# Mutating a nanobody against UPF0102 protein IW254_000849

The target was UPF0102 protein IW254_000849, from Corynebacterium.

Target sequence: MSTHTADLGVTGERIARQFYEDGGFKLIDANYRSKAGEIDLIVGSDPGSGPANVVFVEVKTRRGRGFGTVESVSHRKMARMRKVAAEWLRGKPLVDVRFDVVEVLIRDHDDHAQLRVFQGVDDGSC

Starting nanobody, numbered sequentially rather than by an antibody scheme: QVQLVESGGALVQPGGSLRLSCAASGFSISSNTMRWYRQAPGKEREWVAGMITFVNLPSYEDSVKGRFTISRDDARNTVYLQMNSLKPEDTAVYYCNVNLGRSYWGQGTQVTVSS

A model of the two together, with the target as the first chain:
């Protein structure tokens, strides 16, 4: 049975998934793995008369008092995410794509979860 | 702010060639799907070509396959549409597009194919 770290990650991913589902996205895949790495959540939505949207999500979960300093995604991390996403996209029709980072903070005192969502991250974004 | 600026539209004769450019700012094309659309007078805007940039596998509407080529220059944050063997029915305003949670469009560039 998992301990605190494994349970925390599963909890954070469940919370992040719910955030996207509340926003009209559906889960396509979770914990997708390839030789280049992994992606925590792949969610999608249908914008009606246009192409579908696919969002590749990294979930960072922690227990504590606050989120800390906002940091940009490194070039190396983005290159890895793009490589894994390209593996998943192979053979699929043209879709809109986006990379998100979701930080989930589970507070020590009351177990409430807080989210900080960075939509559309890239390695040159401000 | 997100911006897309198309350029390169011109008047050309049938059979001619033209290269359109879409300069992007406020986001990186290298993590996104980039598309070209066109709109002829009195018609609805129609998709022409697109690519998920980091997959490097372009996609085309049937009537332009073999004549048009979408490409990119990540260093210049620019997407191109090379249009060869142009026909009068290619006459339209050409638009660049990206979806970053909402659709963003450029102002368009006019292509006119006329004898």
């Amino acid at each position: 049975m998992s301990t605190h770290t494994a349970d925390l990650g599963v909890t954070g991913e469940r919370i992040a998934r719910q955030f996207y589902e509340d926003g009209g996205f559906k889960l396509i895949d979770a914990n997708y793995r390839s030789k280049a790495g992994e992606i925590d959540l792949i969610v999608g939505s249908d914008p009606g008369s246009g192409p579908a949207n696919v969002v590749f999500v990294e979930v960072k979960t922690r227990r504590g008092r606050g989120f800390g300093t906002v940091e940009s995604v490194s070039h190396r991390k983005m290159a890895r995410m793009r490589k894994v996403a390209a593996e998943w996209l192979r053979g699929k029709p043209l879709v809109d794509v986006r990379f998100d980072v979701v930080e989930v903070l589970i507070r020590d005192h009351d177990d409430h979860a807080q989210l900080r969502v960075f939509q559309g991250v890239d390695d040159g974004s401000c | 702010q997100v911006q897309l600026v198309e350029s390169g539209g011109a008047l050309v004769q049938p059979g001619g060639s033209l290269r359109l450019s879409c300069a992007a700012s406020g986001f990186s094309i290298s993590s996104n799907t980039m598309r070209w659309y066109r709109q002829a007078p009195g018609k609805e805007r129609e998709w022409v070509a697109g690519m998920i940039t980091f997959v490097n596998l372009p996609s085309y509407e049937d009537s332009v396959k073999g004549r048009f080529t979408i490409s990119r220059d990540d260093a210049r944050n620019t997407v191109y549409l090379q249009m060869n063997s142009l026909k009068p029915e290619d006459t339209a305003v050409y638009y660049c597009n990206v979806n970053l949670g909402r659709s963003y469009w450029g102002q368009g560039t006019q292509v006119t194919v006329s004898s």

All structures and outcomes described here are computed predictions, unverified by experiment.

## 1. I52V

With I52V in CDR2, the binder was predicted to bind the target about as well as the starting design. I52 had rested against the target's L89, L94 and V97, whereas the shorter valine reached only V97. A smaller hydrophobic side chain apparently sufficed here, but it offered no advantage, so the starting design remained the current lead.

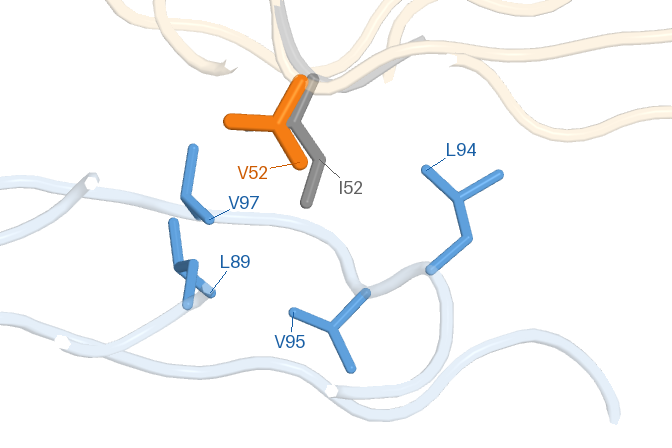
I52V beside target residues L89, L94, V95 and V97, with the old side chain in gray, the new one in orange and the target's residues in blue. Throughout, dashed lines are the polar contacts of just the one model drawn; the discussion ignores those that don't recur across predictions.

## 2. T33N

The variant with T33N in CDR1 had a far lower predicted affinity than the current lead. T33 had lain against the target's L94 and V95 and hydrogen-bonded to the V95 backbone. With asparagine, the binder could not be placed reliably. Threonine offers a hydroxyl and a methyl on a compact frame, which probably suited a spot where exposed backbone adjoins hydrophobic side chains. The mutation was dropped.

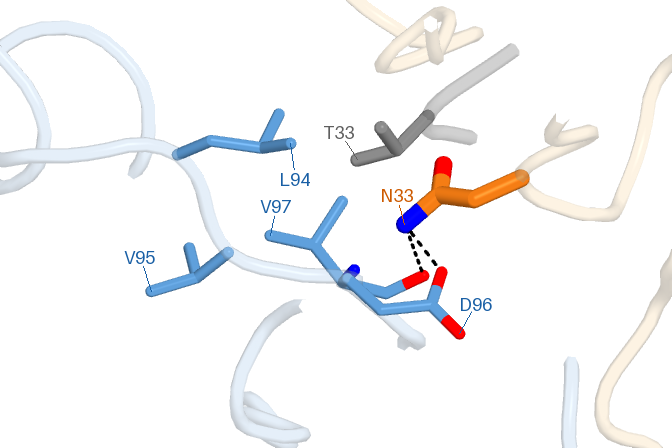
T33N with target residues L94, V95, D96 and V97.

## 3. R35Y

R35Y, applied to CDR1, yielded a binder modelled as roughly equivalent to the current lead. R35 had touched the target's P51 and L94 and formed a salt bridge with D96. Tyrosine kept these neighbours, lying against D96 and hydrogen-bonding to it. This suggested that a well-placed neutral donor could stand in for the positive charge. The current lead kept R35.

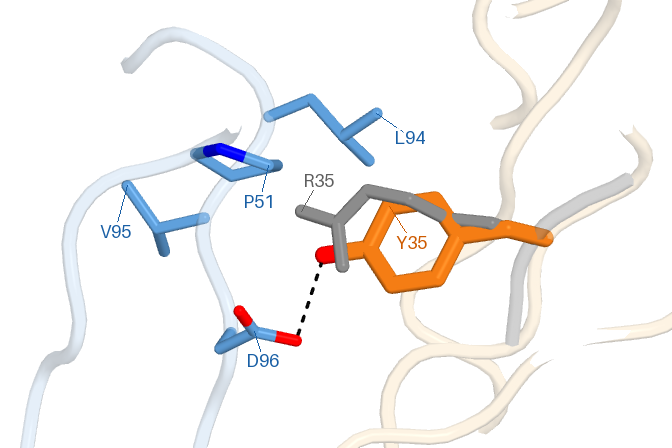
R35Y with target residues P51, L94, V95 and D96.

## 4. N32K and L57K

On this prediction, N32K in CDR1 and L57K in CDR2 together made binding stronger. N32 had only grazed the target's V97, and K32 brushed both V97 and D122. Position 57 made no lasting contact as either leucine or lysine, and elsewhere the binder's N99 lost its hydrogen bond to the target's N53.

Positive charge near the acidic D122 may have helped, but these faint contacts did not explain the gain, and neither mutation was tested alone. The double variant became the current lead.

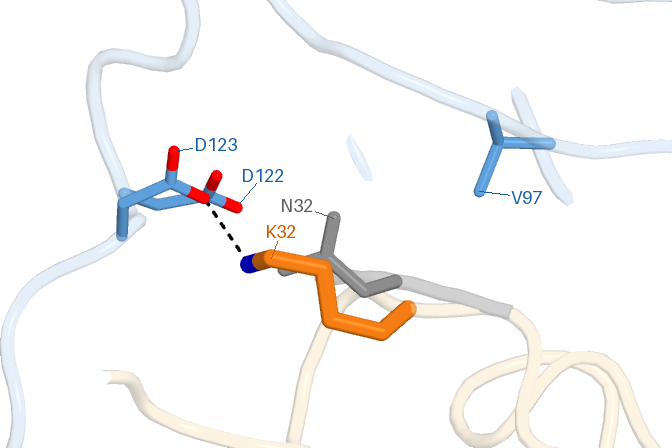
N32K with target residues V97, D122 and D123.

## 5. T33Y

The computed outcome of T33Y in CDR1 was a large loss of binding. Threonine had fitted against the target's L94 and V95 while bonding to the V95 backbone, but the tyrosine variant gave no trustworthy complex. A residue so close to the target's main chain probably had little room for an aromatic ring. Taken with T33N, this suggested that hydrogen-bonding ability was not enough without a suitable shape. T33 stayed.

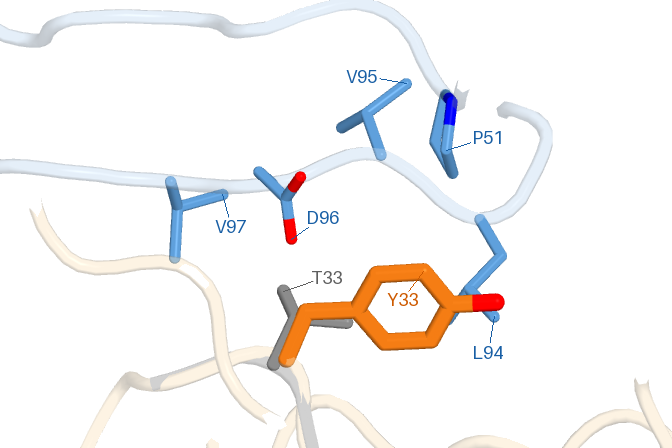
T33Y laid onto the earlier design's pose, with target residues P51 and L94 to V97.

## 6. V55A

With V55A in CDR2, the binder was expected to bind the target better than the current lead. V55 had contacted A86 and L89 on a target helix, and alanine kept only the contact with A86.

Losing a contact does not itself explain an improvement. One possibility is that the branched valine crowded the helix, and that a lone methyl let the loop settle more comfortably. V55A was carried forward alongside N32K and L57K.

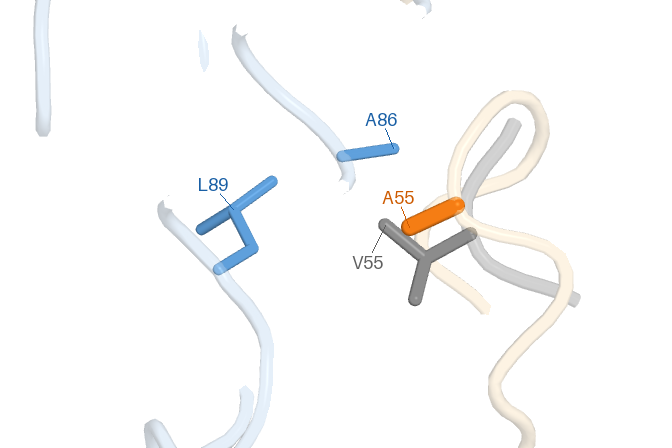
V55A with target residues A86 and L89.

## 7. S30I and F54L

The variant combining S30I in CDR1 with F54L in CDR2 had a lower modelled affinity than the current lead. F54 had spanned the target's helical R82, A85, A86 and L89 and its strand residues V97 and F99. Leucine no longer reached L89 or V97. Position 30 stayed peripheral, skimming the target's R82 and D123 as serine and only R82 as isoleucine.

Nearby, the binder's S31 traded its hydrogen bond to target R82 for one to D122. That aspartate lost a backbone hydrogen bond with the binder's S28, as well as a salt bridge that K32 made in the current lead. Poorer filling of the hydrophobic patch was a plausible cause, though either mutation could have contributed. Neither was kept.

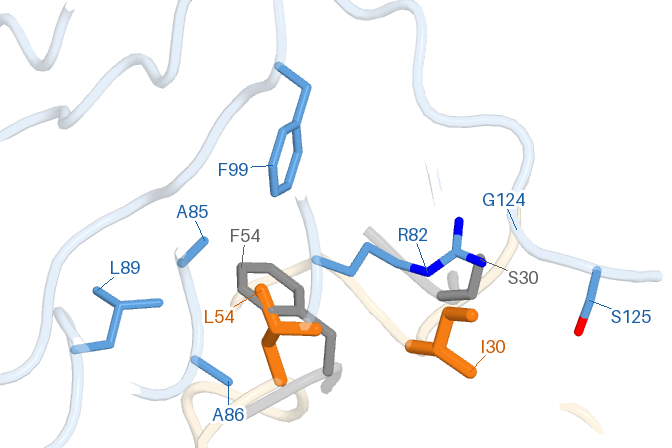
F54L and S30I with target residues including R82, A85, A86, L89 and F99.

## 8. S31N and T53I

S31N in CDR1 and T53I in CDR2, applied together, yielded a binder predicted to be tighter. Like serine, N31 hydrogen-bonded to the target's R82 and leaned on F99, but it also bonded to the backbone of V121. Position 53 had no stable contact before or after. The binder's K57 came to rest on target L89, while target D122 lost its backbone hydrogen bond with S28 and its salt bridge with K32.

Asparagine's amide reaches farther than serine's hydroxyl and carries separate donor and acceptor groups, which may have let it link R82 and V121. The gain nevertheless belonged to the pair, and both mutations joined the current lead.

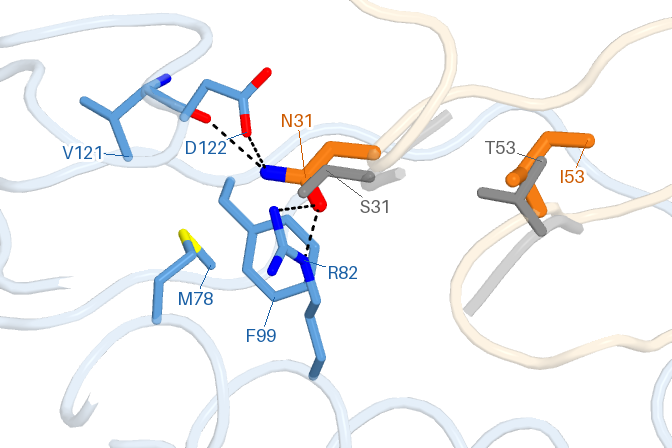
S31N and T53I with target residues M78, R82, F99, V121 and D122.

## 9. T33L and F54W

According to the prediction, T33L in CDR1 with F54W in CDR2 made binding much weaker. In the current lead, T33 held the target's L94 and V95, and F54 covered the patch between helix and strand. The variant had no dependable binding geometry to compare. Leucine cannot make threonine's side-chain hydrogen bond, and tryptophan may have been too large. Since other replacements of T33 had been very costly alone, this result said little about tryptophan. Both mutations were discarded.

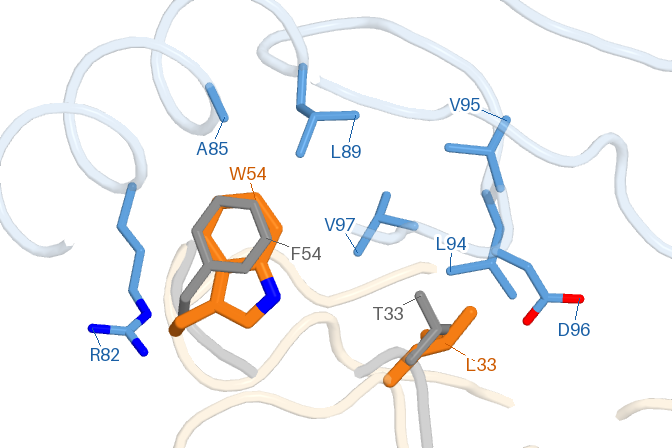
F54W and T33L with target residues R82, A85, L89 and L94 to V97.

## 10. S28K and N99Y

The modelled outcome of S28K in CDR1 with N99Y in CDR3 was a severe loss of engagement. S28 had hydrogen-bonded to the target's D122, while N99 had sat against D96 and hydrogen-bonded to it. The variant's placement on the target was uncertain. Tyrosine might have crowded D96, which also paired with the binder's R35, but its effect was not isolated. The current lead was unchanged.

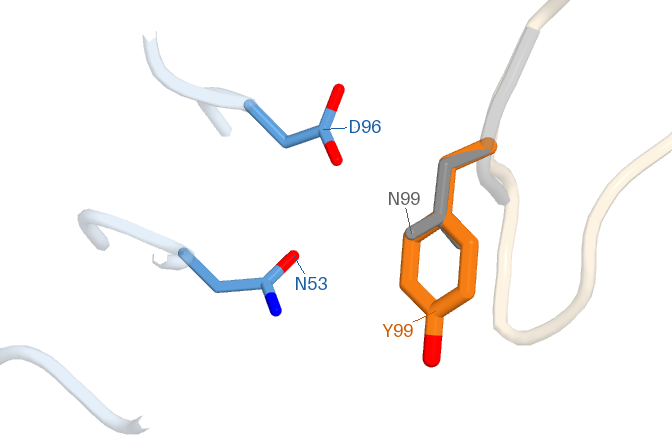
N99Y laid onto the earlier design's pose, with target residues N53 and D96.

## 11. R35I

With R35I in CDR1, the binder was predicted to bind far worse. Arginine had lain along the target's P51 and L94 and paired with D96, whereas the isoleucine variant settled into no convincing arrangement. Isoleucine is short, branched and nonpolar, with nothing to offer a carboxylate. Because tyrosine had been tolerated earlier, the likely requirement was enough reach to present a polar tip to D96. R35 was retained.

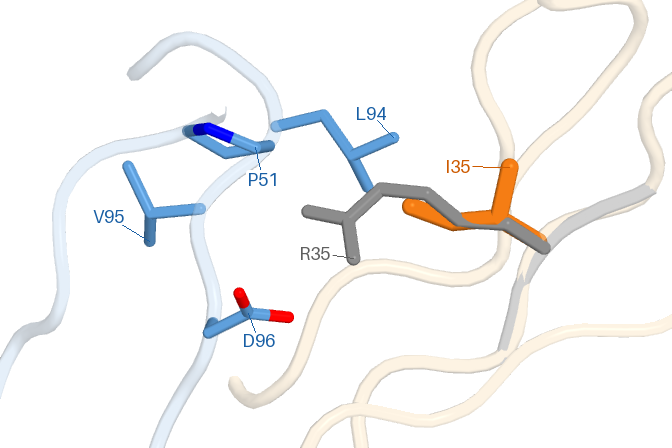
R35I laid onto the earlier design's pose, with target residues P51, L94, V95 and D96.

## 12. S28K and K32I

The computed affinity of the variant with S28K and K32I, both in CDR1, was lower than that of the current lead. K28 touched the target's D122 but lacked serine's hydrogen bond to it. I32, like K32, only grazed target V97, and the binder's T33 gained a hydrogen bond to the V97 backbone.

Placing a lysine beside an aspartate thus did not guarantee a salt bridge. The lost hydrogen bond or the removal of charge at position 32 could have caused the decline, and neither mutation was adopted.

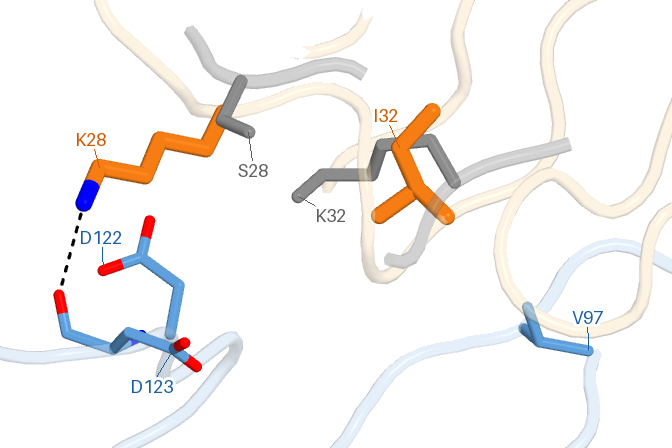
S28K and K32I with target residues V97, D122 and D123.

## 13. K32R and I52D

K32R in CDR1 and I52D in CDR2 yielded a binder expected to be far looser. K32 had made only glancing contact with the target's V97, while I52 had nestled among L89, L94 and V97. No reliable complex emerged for the variant. Burying a carboxylate among hydrophobic residues strips it of water without supplying a partner, so I52D was the likelier cause, although K32R was not tested separately. The pair was dropped.

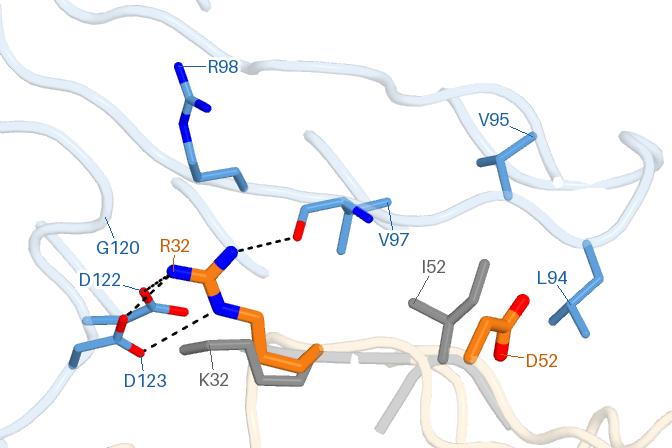
I52D and K32R with target residues including L94, V95, V97 and D122.

## 14. R35W and S59Q

As modelled, R35W in CDR1 with S59Q in CDR2 weakened binding greatly. R35 had engaged the target's P51, L94 and D96, and S59 had touched L94. In the variant the binder shifted on the target, neither new side chain held a consistent contact, and the binder's framework residue W47 also came away from L94. The bulkier side chains may have been unable to fit around L94 while satisfying D96, but their separate effects were unknown. Neither was carried forward.

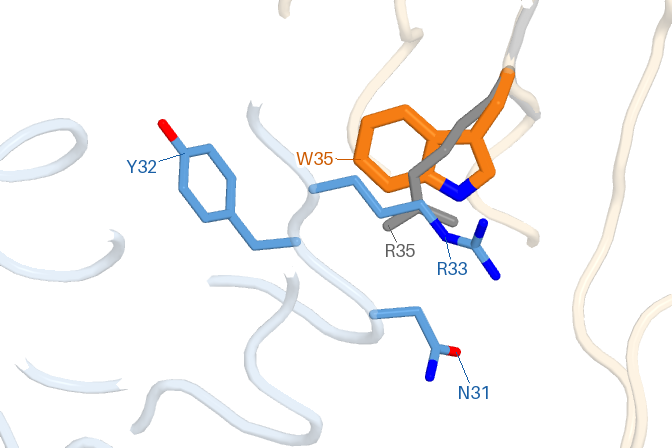
R35W, with the old binder laid onto the new pose, beside the target's own N31, Y32 and R33.

## 15. F54A and A55P

The predicted outcome of F54A with A55P, both in CDR2, was a large loss of binding. F54 had covered the target's R82, A85, A86, L89, V97 and F99, and A55 had touched A86. The variant could not be positioned with confidence. Removing the ring probably left the patch unfilled, and proline may also have distorted the loop by restricting its backbone. The current lead stood.

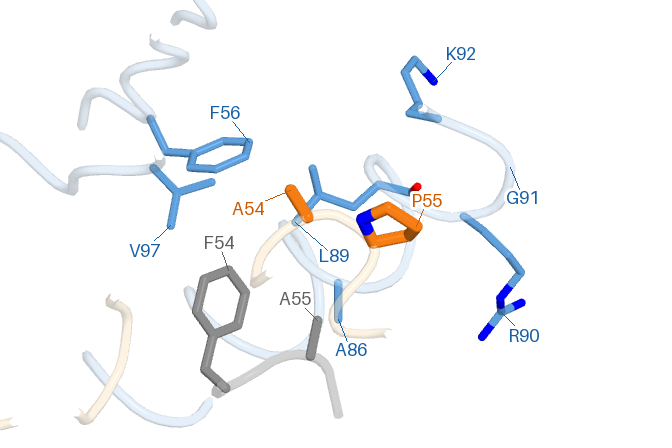
F54A and A55P laid onto the earlier design's pose, with target residues including F56, A86, L89 and V97.

## The final design and what the target favors

The best design came from variant 8 and carried S31N, N32K, T53I, V55A and L57K. It was predicted to bind far better than the starting nanobody, and its interface was modelled with confidence.

Final sequence: QVQLVESGGALVQPGGSLRLSCAASGFSISNKTMRWYRQAPGKEREWVAGMIIFANKPSYEDSVKGRFTISRDDARNTVYLQMNSLKPEDTAVYYCNVNLGRSYWGQGTQVTVSS

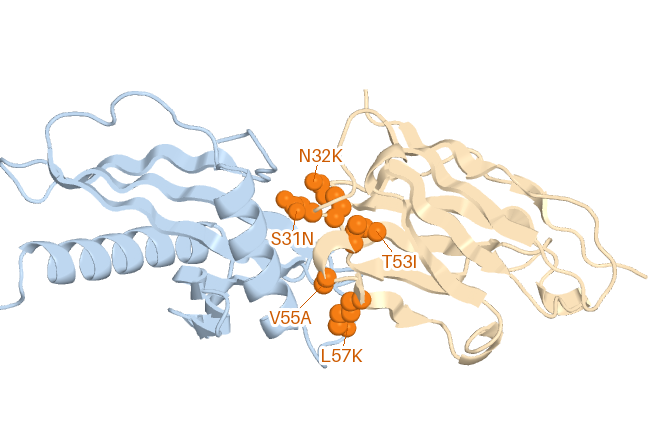
The final complex, with the target in pale blue, the binder in pale orange and the side chains that differ from the start as orange spheres.

The predictions favored a hydrophobic centre supplied by CDR2. Phenylalanine at binder position 54 spanned the target's helix and strand, a nonpolar isoleucine or valine at 52 met target V97, and alanine was preferred to valine at 55, beside target A86. The binder's W47 and S59 helped cover target L94.

Around that centre, they favored precisely placed polar groups. These were threonine at binder position 33 for the target's V95 backbone, and arginine or tyrosine at 35 for target D96, with the binder's N99 and S28 retained as partners for D96 and D122. In the final design, the binder's N31 linked target R82 to the V121 backbone, and its K57 lay on target L89 and bonded to the K92 backbone. Both arrived in paired mutations, as did K32 and I53, so their individual value remained uncertain.

The predictions argued most directly against replacing T33 with asparagine or tyrosine, and against a short nonpolar residue at 35. With less certainty, because the mutations came in pairs, they also disfavored shrinking F54, placing an acid at 52, putting lysine at 28 or proline at 55, and introducing tryptophan at 35 or tyrosine at 99.